The target is phosphatidylserine decarboxylase from Pseudomonadota.

Target sequence: MFNLIQNFLSDLLQRIVIKVSLIEINAIKNLLIRAFMKNYKIEIDDYPRKSHLDYKHFNDFFTREIDPSKRPIDDNHNSLISPVDGKIVEFGKIEEGRLFQIKGMHYKLYGLLDGNETLTQNYENGSYISIYLAPYNYHRVHAPIKGDLKLANMVPGEMYRVDQNALSNIENLYIKNQRLITEFNGSLSDCIMIMVAARNVASMTHKEINQNYEKGDEIGRFNLGSTVVVLLPNDVQAEWDHHVSIEKDVKMGEKIAQLSKIK

Starting minibinder: DEEEEEKEAADIVKVIEAFADQFENGKPKKPYTKVGQFSALLDKDKKTIYFRDEKNGKSIELKFEGPEDVFDIIFSIVFFVLNN

Computed backbone of the complex, before any changes:
């Protein structure tokens, strides 16, 4: 049940993270960026800006642009690409509105879609993939298919961590957390892409709705990391690529499935 | 004063950098660091950092679960100092 005190404390933490991540005092922003780069193994060669000196503040670093040549977009006809860099948590069929959070623990599509009965009906026997973005990953989010961005709804919620430990211990984690629900309308397939906020997420942004986007166009970004869930509707079959498996790394733009209509 | 803010920021940096290596096994359980007006005590048993601005006597207690919380801690210390 909604807890007013917990929501107030979550809002305070989010405001702290926003304010600190935007501090432009050189000594402070350099501390934050250097400490982050020192603590994590960042593939610095993937990025045009290679030094903490190149960034205005921590948020500029966290949402850093990647070299497009390092993330080629798969252009095979009717392919689904990974919208993000990250690690695959779960994937497969949605079975009568049930998805796995992790092995042995499931959650309901109806809850994930914030009680939207029409969307739930259209997706409850489709397919899904959940991809975790670690703090050190690239954090911009890209169109997984060519299509019109028709919906972008922010659902309020908690800011629990979404790492492996949290996934194992918190039931309905993606439903409890704040999330941005987007819908793409493409020619072969629609899809839903959900950006799930985690602890220390400052904000989530999205591009303008009612616009057409090419596959791999930037759609949004996490202003501190989280998870993306991609949903495919009942009338679309996903033939997952053979290197798509639980715990495998994926890079934005790589093909993760071939899509086809089910008659 | 911009010059004083830059010095305080540099001192915060030094305190936090001195803590960076203290989460490893084999380190003291209660390492203490002081740089300029700032001091910090890490209590690994209580999983708590006690950070103090000696100039005004104000302090904050920050609980953590493990080394993955280090950036939450850094963000909170910076916020505390700048809103003191």

All structures and binding effects described here are computed, and none has been measured.

The first variant is E24->K + P31->K + L82->E. Binder L82 rests on target I23 and I28, while E24 and P31 have no lasting contact. Predicted binding is essentially unchanged, and the starting design stays as the reference, the best design so far. E82 only grazes the target and K24 sits near the like-charged target K38, but new contacts elsewhere, with target I25 and K19, may compensate.

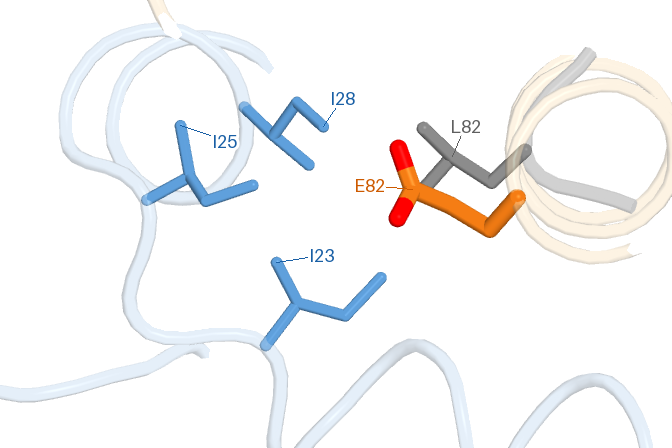
L82->E beside target I23, I25 and I28, with the old side chain gray, the new one orange and target residues blue. These views use one predicted model apiece and draw its polar contacts as dashes; the text follows the consensus of the predictions, so the two can differ.

A9->I + F79->L alters both binder helices: A9 in helix 1 touches target I28, and F79 in helix 2 lies on target I16 and V20. Computed binding goes down. The variant cannot be placed reliably, so contacts do not explain the loss.

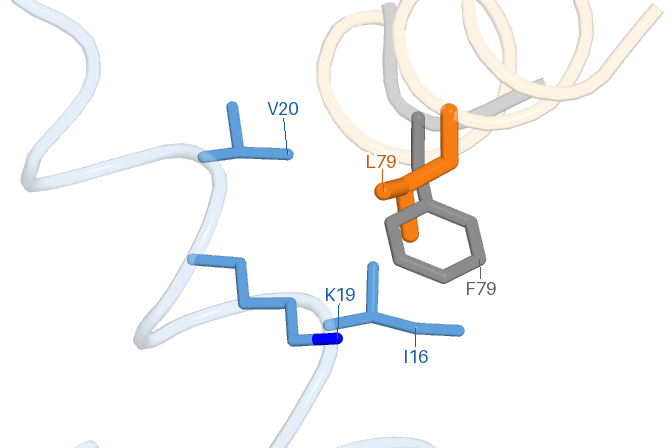
F79->L laid onto the reference pose, with target I16, K19 and V20.

A9->V + F75->M changes the same alanine, along with a helix 2 ring nestled among target V17, V20, S21, L32 and F58. Predicted binding is reduced. No dependable pose emerges; methionine may fill this hydrophobic pocket less well, or a larger residue 9 may crowd target I28.

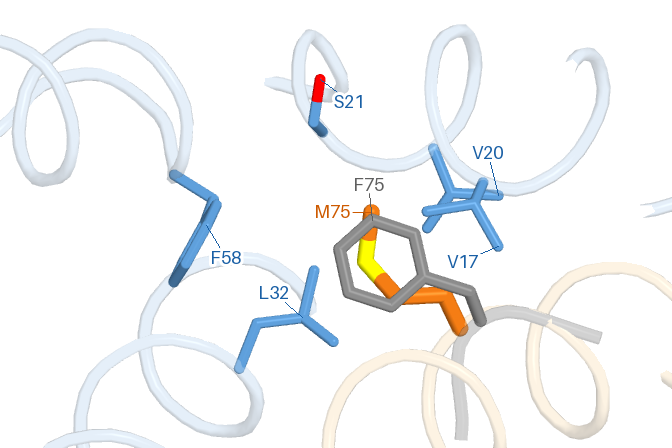
F75->M among target V17, V20, S21, L32 and F58.

In E6->A + E68->D + F75->Y, the pocket ring changes together with E6, which has no stable contact, and E68, which brushes target R161. Computed binding goes down, and the pose is uncertain. Burying a hydroxyl among nonpolar side chains is one plausible cost.

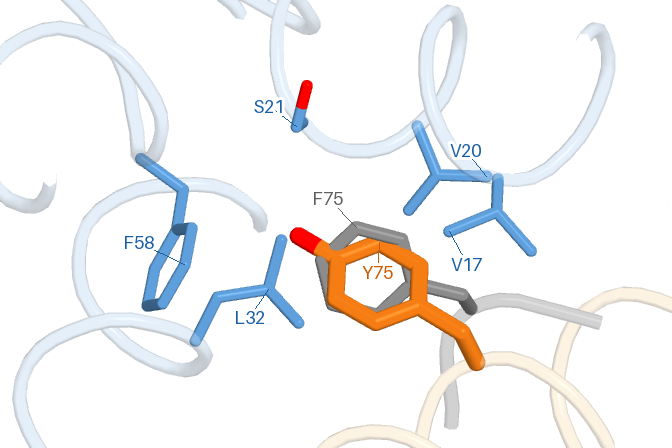
F75->Y with target V17, V20, S21, L32 and F58.

F71->M + L82->F replaces two helix 2 residues: F71 lies against target A35, F36, N39 and Y40, and L82 against target I23 and I28. Predicted binding is improved, and this becomes the reference. M71 keeps target A35 and F36, while F82 covers target I25 and I28. Binder F79 and N83 gain packing with target K19, although D72 loses its salt bridge to target R161. A flexible chain at 71 and a broad ring at 82 may seat the helix better, but neither is tested alone.

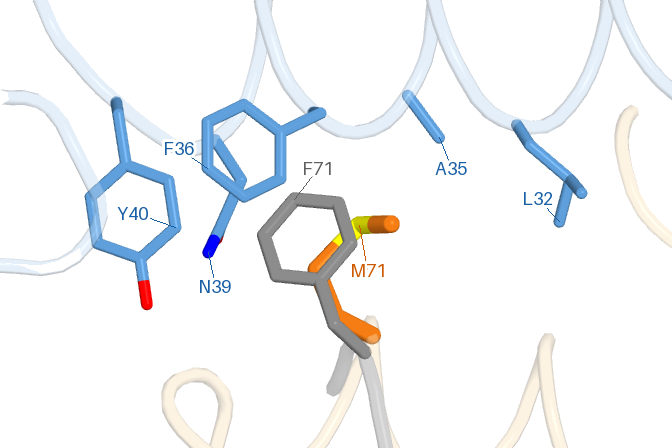
F71->M beside target L32, A35, F36, N39 and Y40.

Next comes I16->V + E17->L + F75->R. Binder I16 touches target L31, E17 forms a salt bridge with target R34, and F75 occupies its pocket. Computed binding goes down sharply, leaving no trustworthy pose. A charge in the hydrophobic pocket is a likely cause, perhaps compounded by removal of the salt bridge.

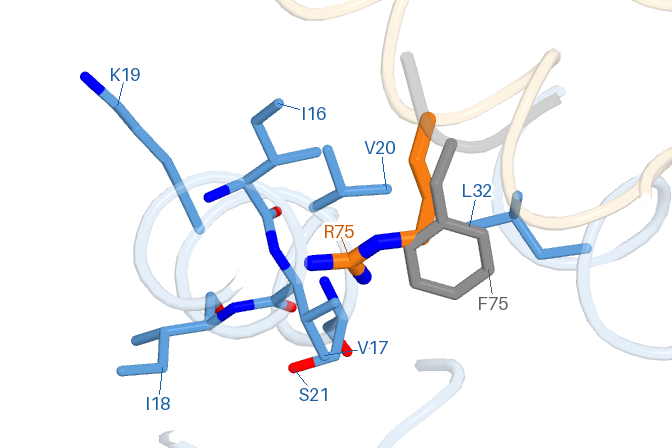
F75->R laid onto the reference pose, near target V17, V20, S21 and L32.

E5->R + A9->G acts early in helix 1, where E5 leans on target I25 and A9 on target I28. Predicted binding is reduced. R5 still reaches I25, but G9 scarcely meets target A27 and I28, and binder N83 stops packing against target K19. Glycine removes a methyl group and tends to destabilize helices, either of which could matter.

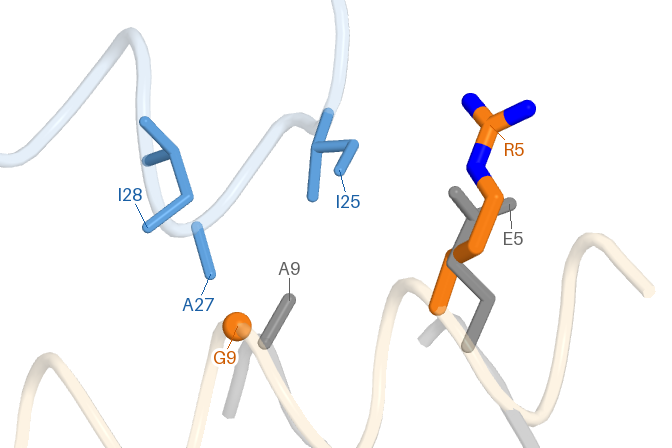
E5->R + A9->G with target I25, A27 and I28.

V13->T + F75->Y puts hydroxyls at two nonpolar sites: V13, on target A27 and L31, and the pocket ring. Predicted binding is greatly reduced, with no reliable placement. Both variants containing Y75 lose ground, suggesting that the pocket disfavors a polar tip, though other replacements accompany it each time.

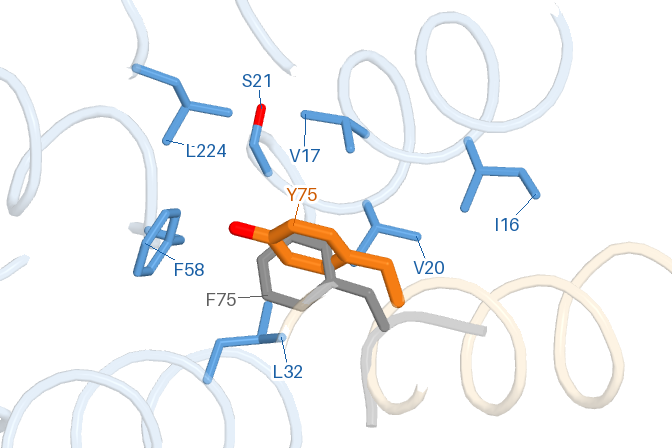
F75->Y surrounded by target V17, V20, S21, L32, F58 and L224.

In I74->V + N83->F, the old I74 lightly contacts target L31, L32 and A35, while N83, just past helix 2, packs against and hydrogen-bonds to target K19. Computed binding goes down. F83 lies on target K19 and I23 without that hydrogen bond, V74 remains marginal, and binder E24 loses a salt bridge to target K38. The added nonpolar contact may not repay the lost polar ones.

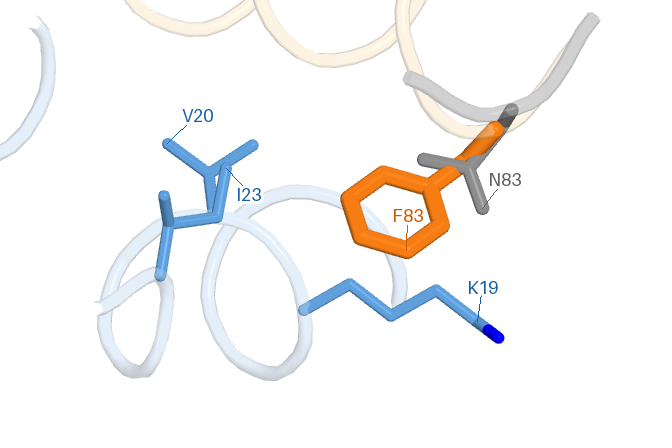
N83->F next to target K19, V20 and I23.

E5->R + I12->L + V78->I involves E5 on target I25, I12 in helix 1 with no persistent contact, and V78 in helix 2 on target V20 and I28. Computed binding goes up, and all three replacements enter the reference. I78 additionally reaches target L32, L12 skims target I28, and R5 has no steady partner. Fuller packing at 78 may help, but its share cannot be separated.

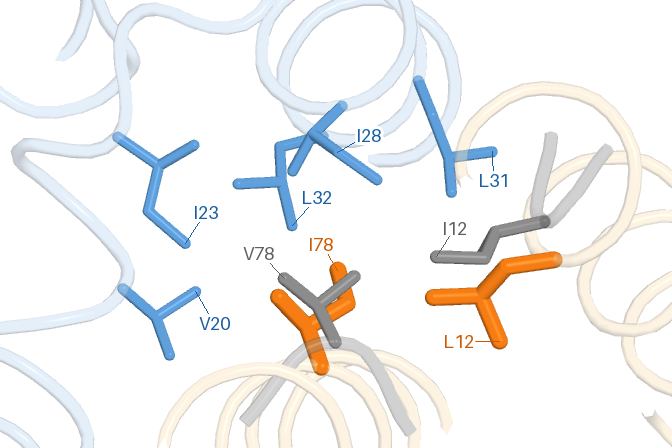
I12->L + V78->I with target V20, I23, I28, L31 and L32.

V13->A + A20->Q shrinks a helix 1 residue resting on target A27 and L31 and lengthens another that has no regular contact. Predicted binding is improved, making this the new reference. A13 retains L31, while Q20 packs against target A35 and hydrogen-bonds to its backbone. That extra anchor could account for the gain, as could a closer fit at 13.

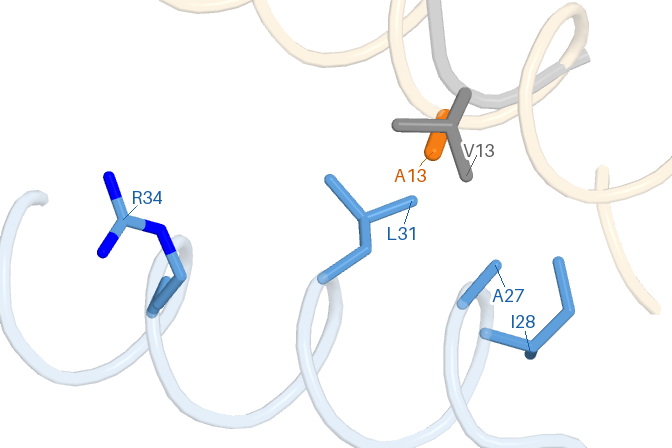
V13->A facing target A27, I28, L31 and R34.

A13->F + F75->S adds a ring where alanine meets target L31 and removes the ring from the pocket. Computed binding goes down steeply. The binder shifts, with S75 holding only target V17 and V20, and F13 spreading over target L31, R34 and A35. Binder A9, I16 and E17 lose their respective contacts with target I28, L31 and R34. An underfilled pocket probably contributes, and bulk at 13 may displace helix 1.

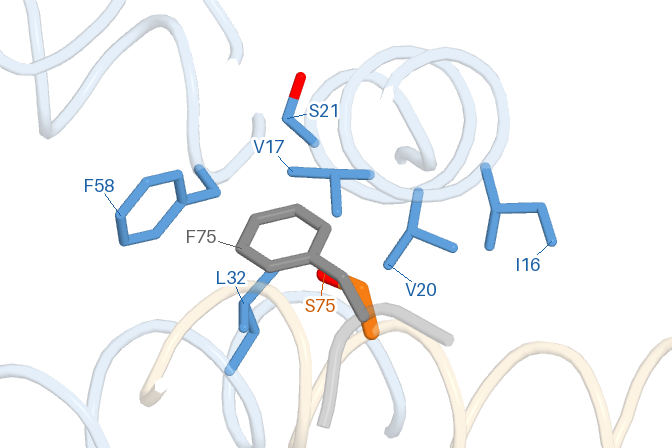
F75->S among target I16, V17, V20, S21, L32 and F58.

E17->V + F79->M replaces the salt-bridge partner of target R34 and the ring lying across target I16, K19 and V20. Predicted binding is greatly reduced. V17 merely brushes target L31, M79 misses V20, and binder M71 loses contact with target N39. Leaving R34 unpaired and V20 less covered may both be costly.

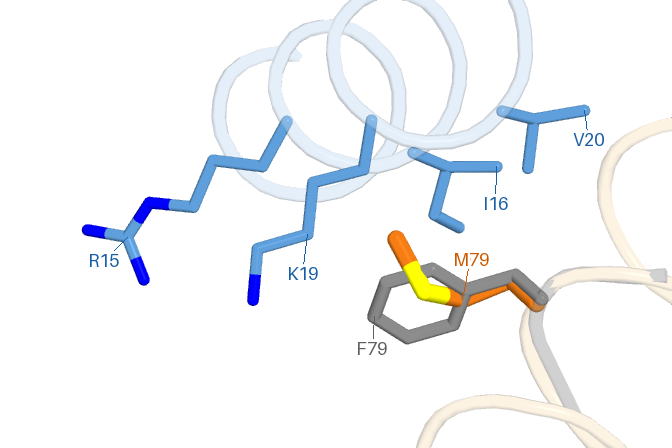
F79->M beside target R15, I16, K19 and V20.

R52->Y + I78->V + F79->Y changes a strand residue without stable target contact, I78 on target V20, I28 and L32, and F79 on target I16, K19 and V20. Predicted binding is about unchanged, so the reference stands. Y52 stays unengaged, V78 gives up L32, and Y79 keeps the ring's contacts. Unless opposing effects cancel, position 79 tolerates a hydroxyl and the extra carbon at 78 matters little.

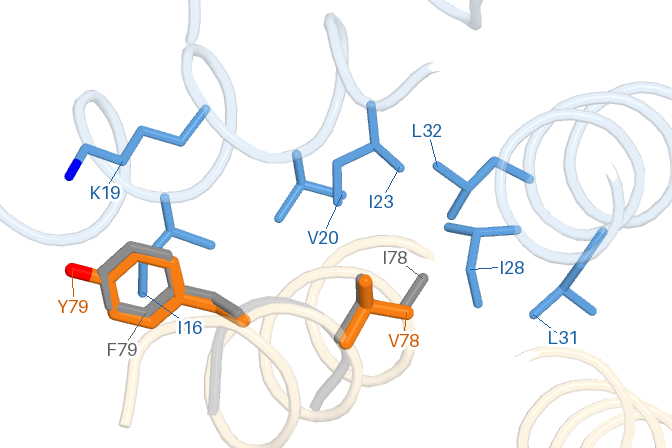
I78->V + F79->Y with target I16, K19, V20, I28 and L32.

A13->E + F79->Y pairs the same ring replacement with an acid in place of the alanine on target L31. Computed binding goes up, and both are carried forward. E13 packs against L31 and takes over the salt bridge to target R34 from binder E17, which now lies against target K38. Binder L12 picks up L31 as binder I16 releases it, and Y79 covers target I16 and V20. Since Y79 also appears in a neutral variant, E13 is the likelier contributor, its carbon stem suiting leucine and its charged tip arginine, though it is not isolated.

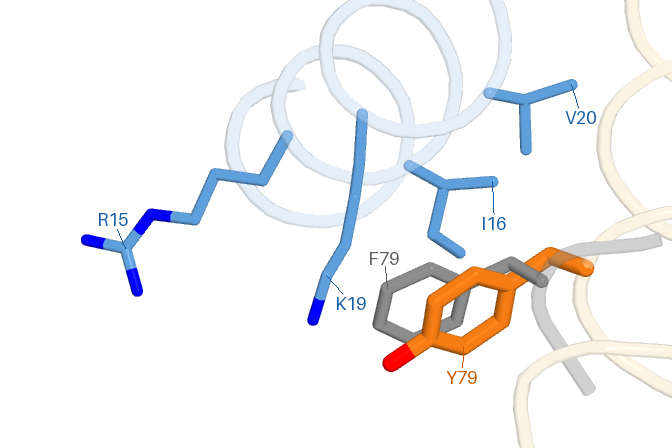
F79->Y near target R15, I16, K19 and V20.

This variant is the best overall, with predicted binding far above the start and a confidently modelled interface. It carries E5->R + I12->L + V13->E + A20->Q + F71->M + V78->I + F79->Y + L82->F.

Final sequence: DEEEREKEAADLEKVIEAFQDQFENGKPKKPYTKVGQFSALLDKDKKTIYFRDEKNGKSIELKFEGPEDVMDIIFSIIYFVFNN

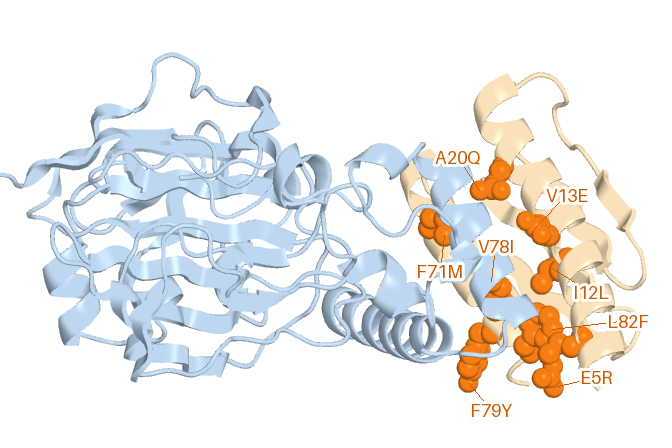
The final complex, with the target pale blue, the binder pale orange and side chains that differ from the start as orange spheres.

The predictions favor a hydrophobic face on binder helix 2, centered on F75 in the pocket of target V17, V20, S21, L32 and F58. Around it they favor phenylalanine or tyrosine at 79 over target I16 and V20, isoleucine or valine at 78, and M71 together with F82. Binder D69 and D72, never varied, supply modelled salt bridges to the basic patch of target R161 and R199.

On helix 1, the predictions favor alanine at 9, an acid within reach of target R34 (E13 in the best design), and glutamine at 20 for the backbone of target A35. They argue against methionine, tyrosine, arginine or serine at 75, nonaromatic residues at 79, glycine or branched residues at 9, and leaving target R34 without an acidic partner. Each of these preferences is inferred from replacements made in combination.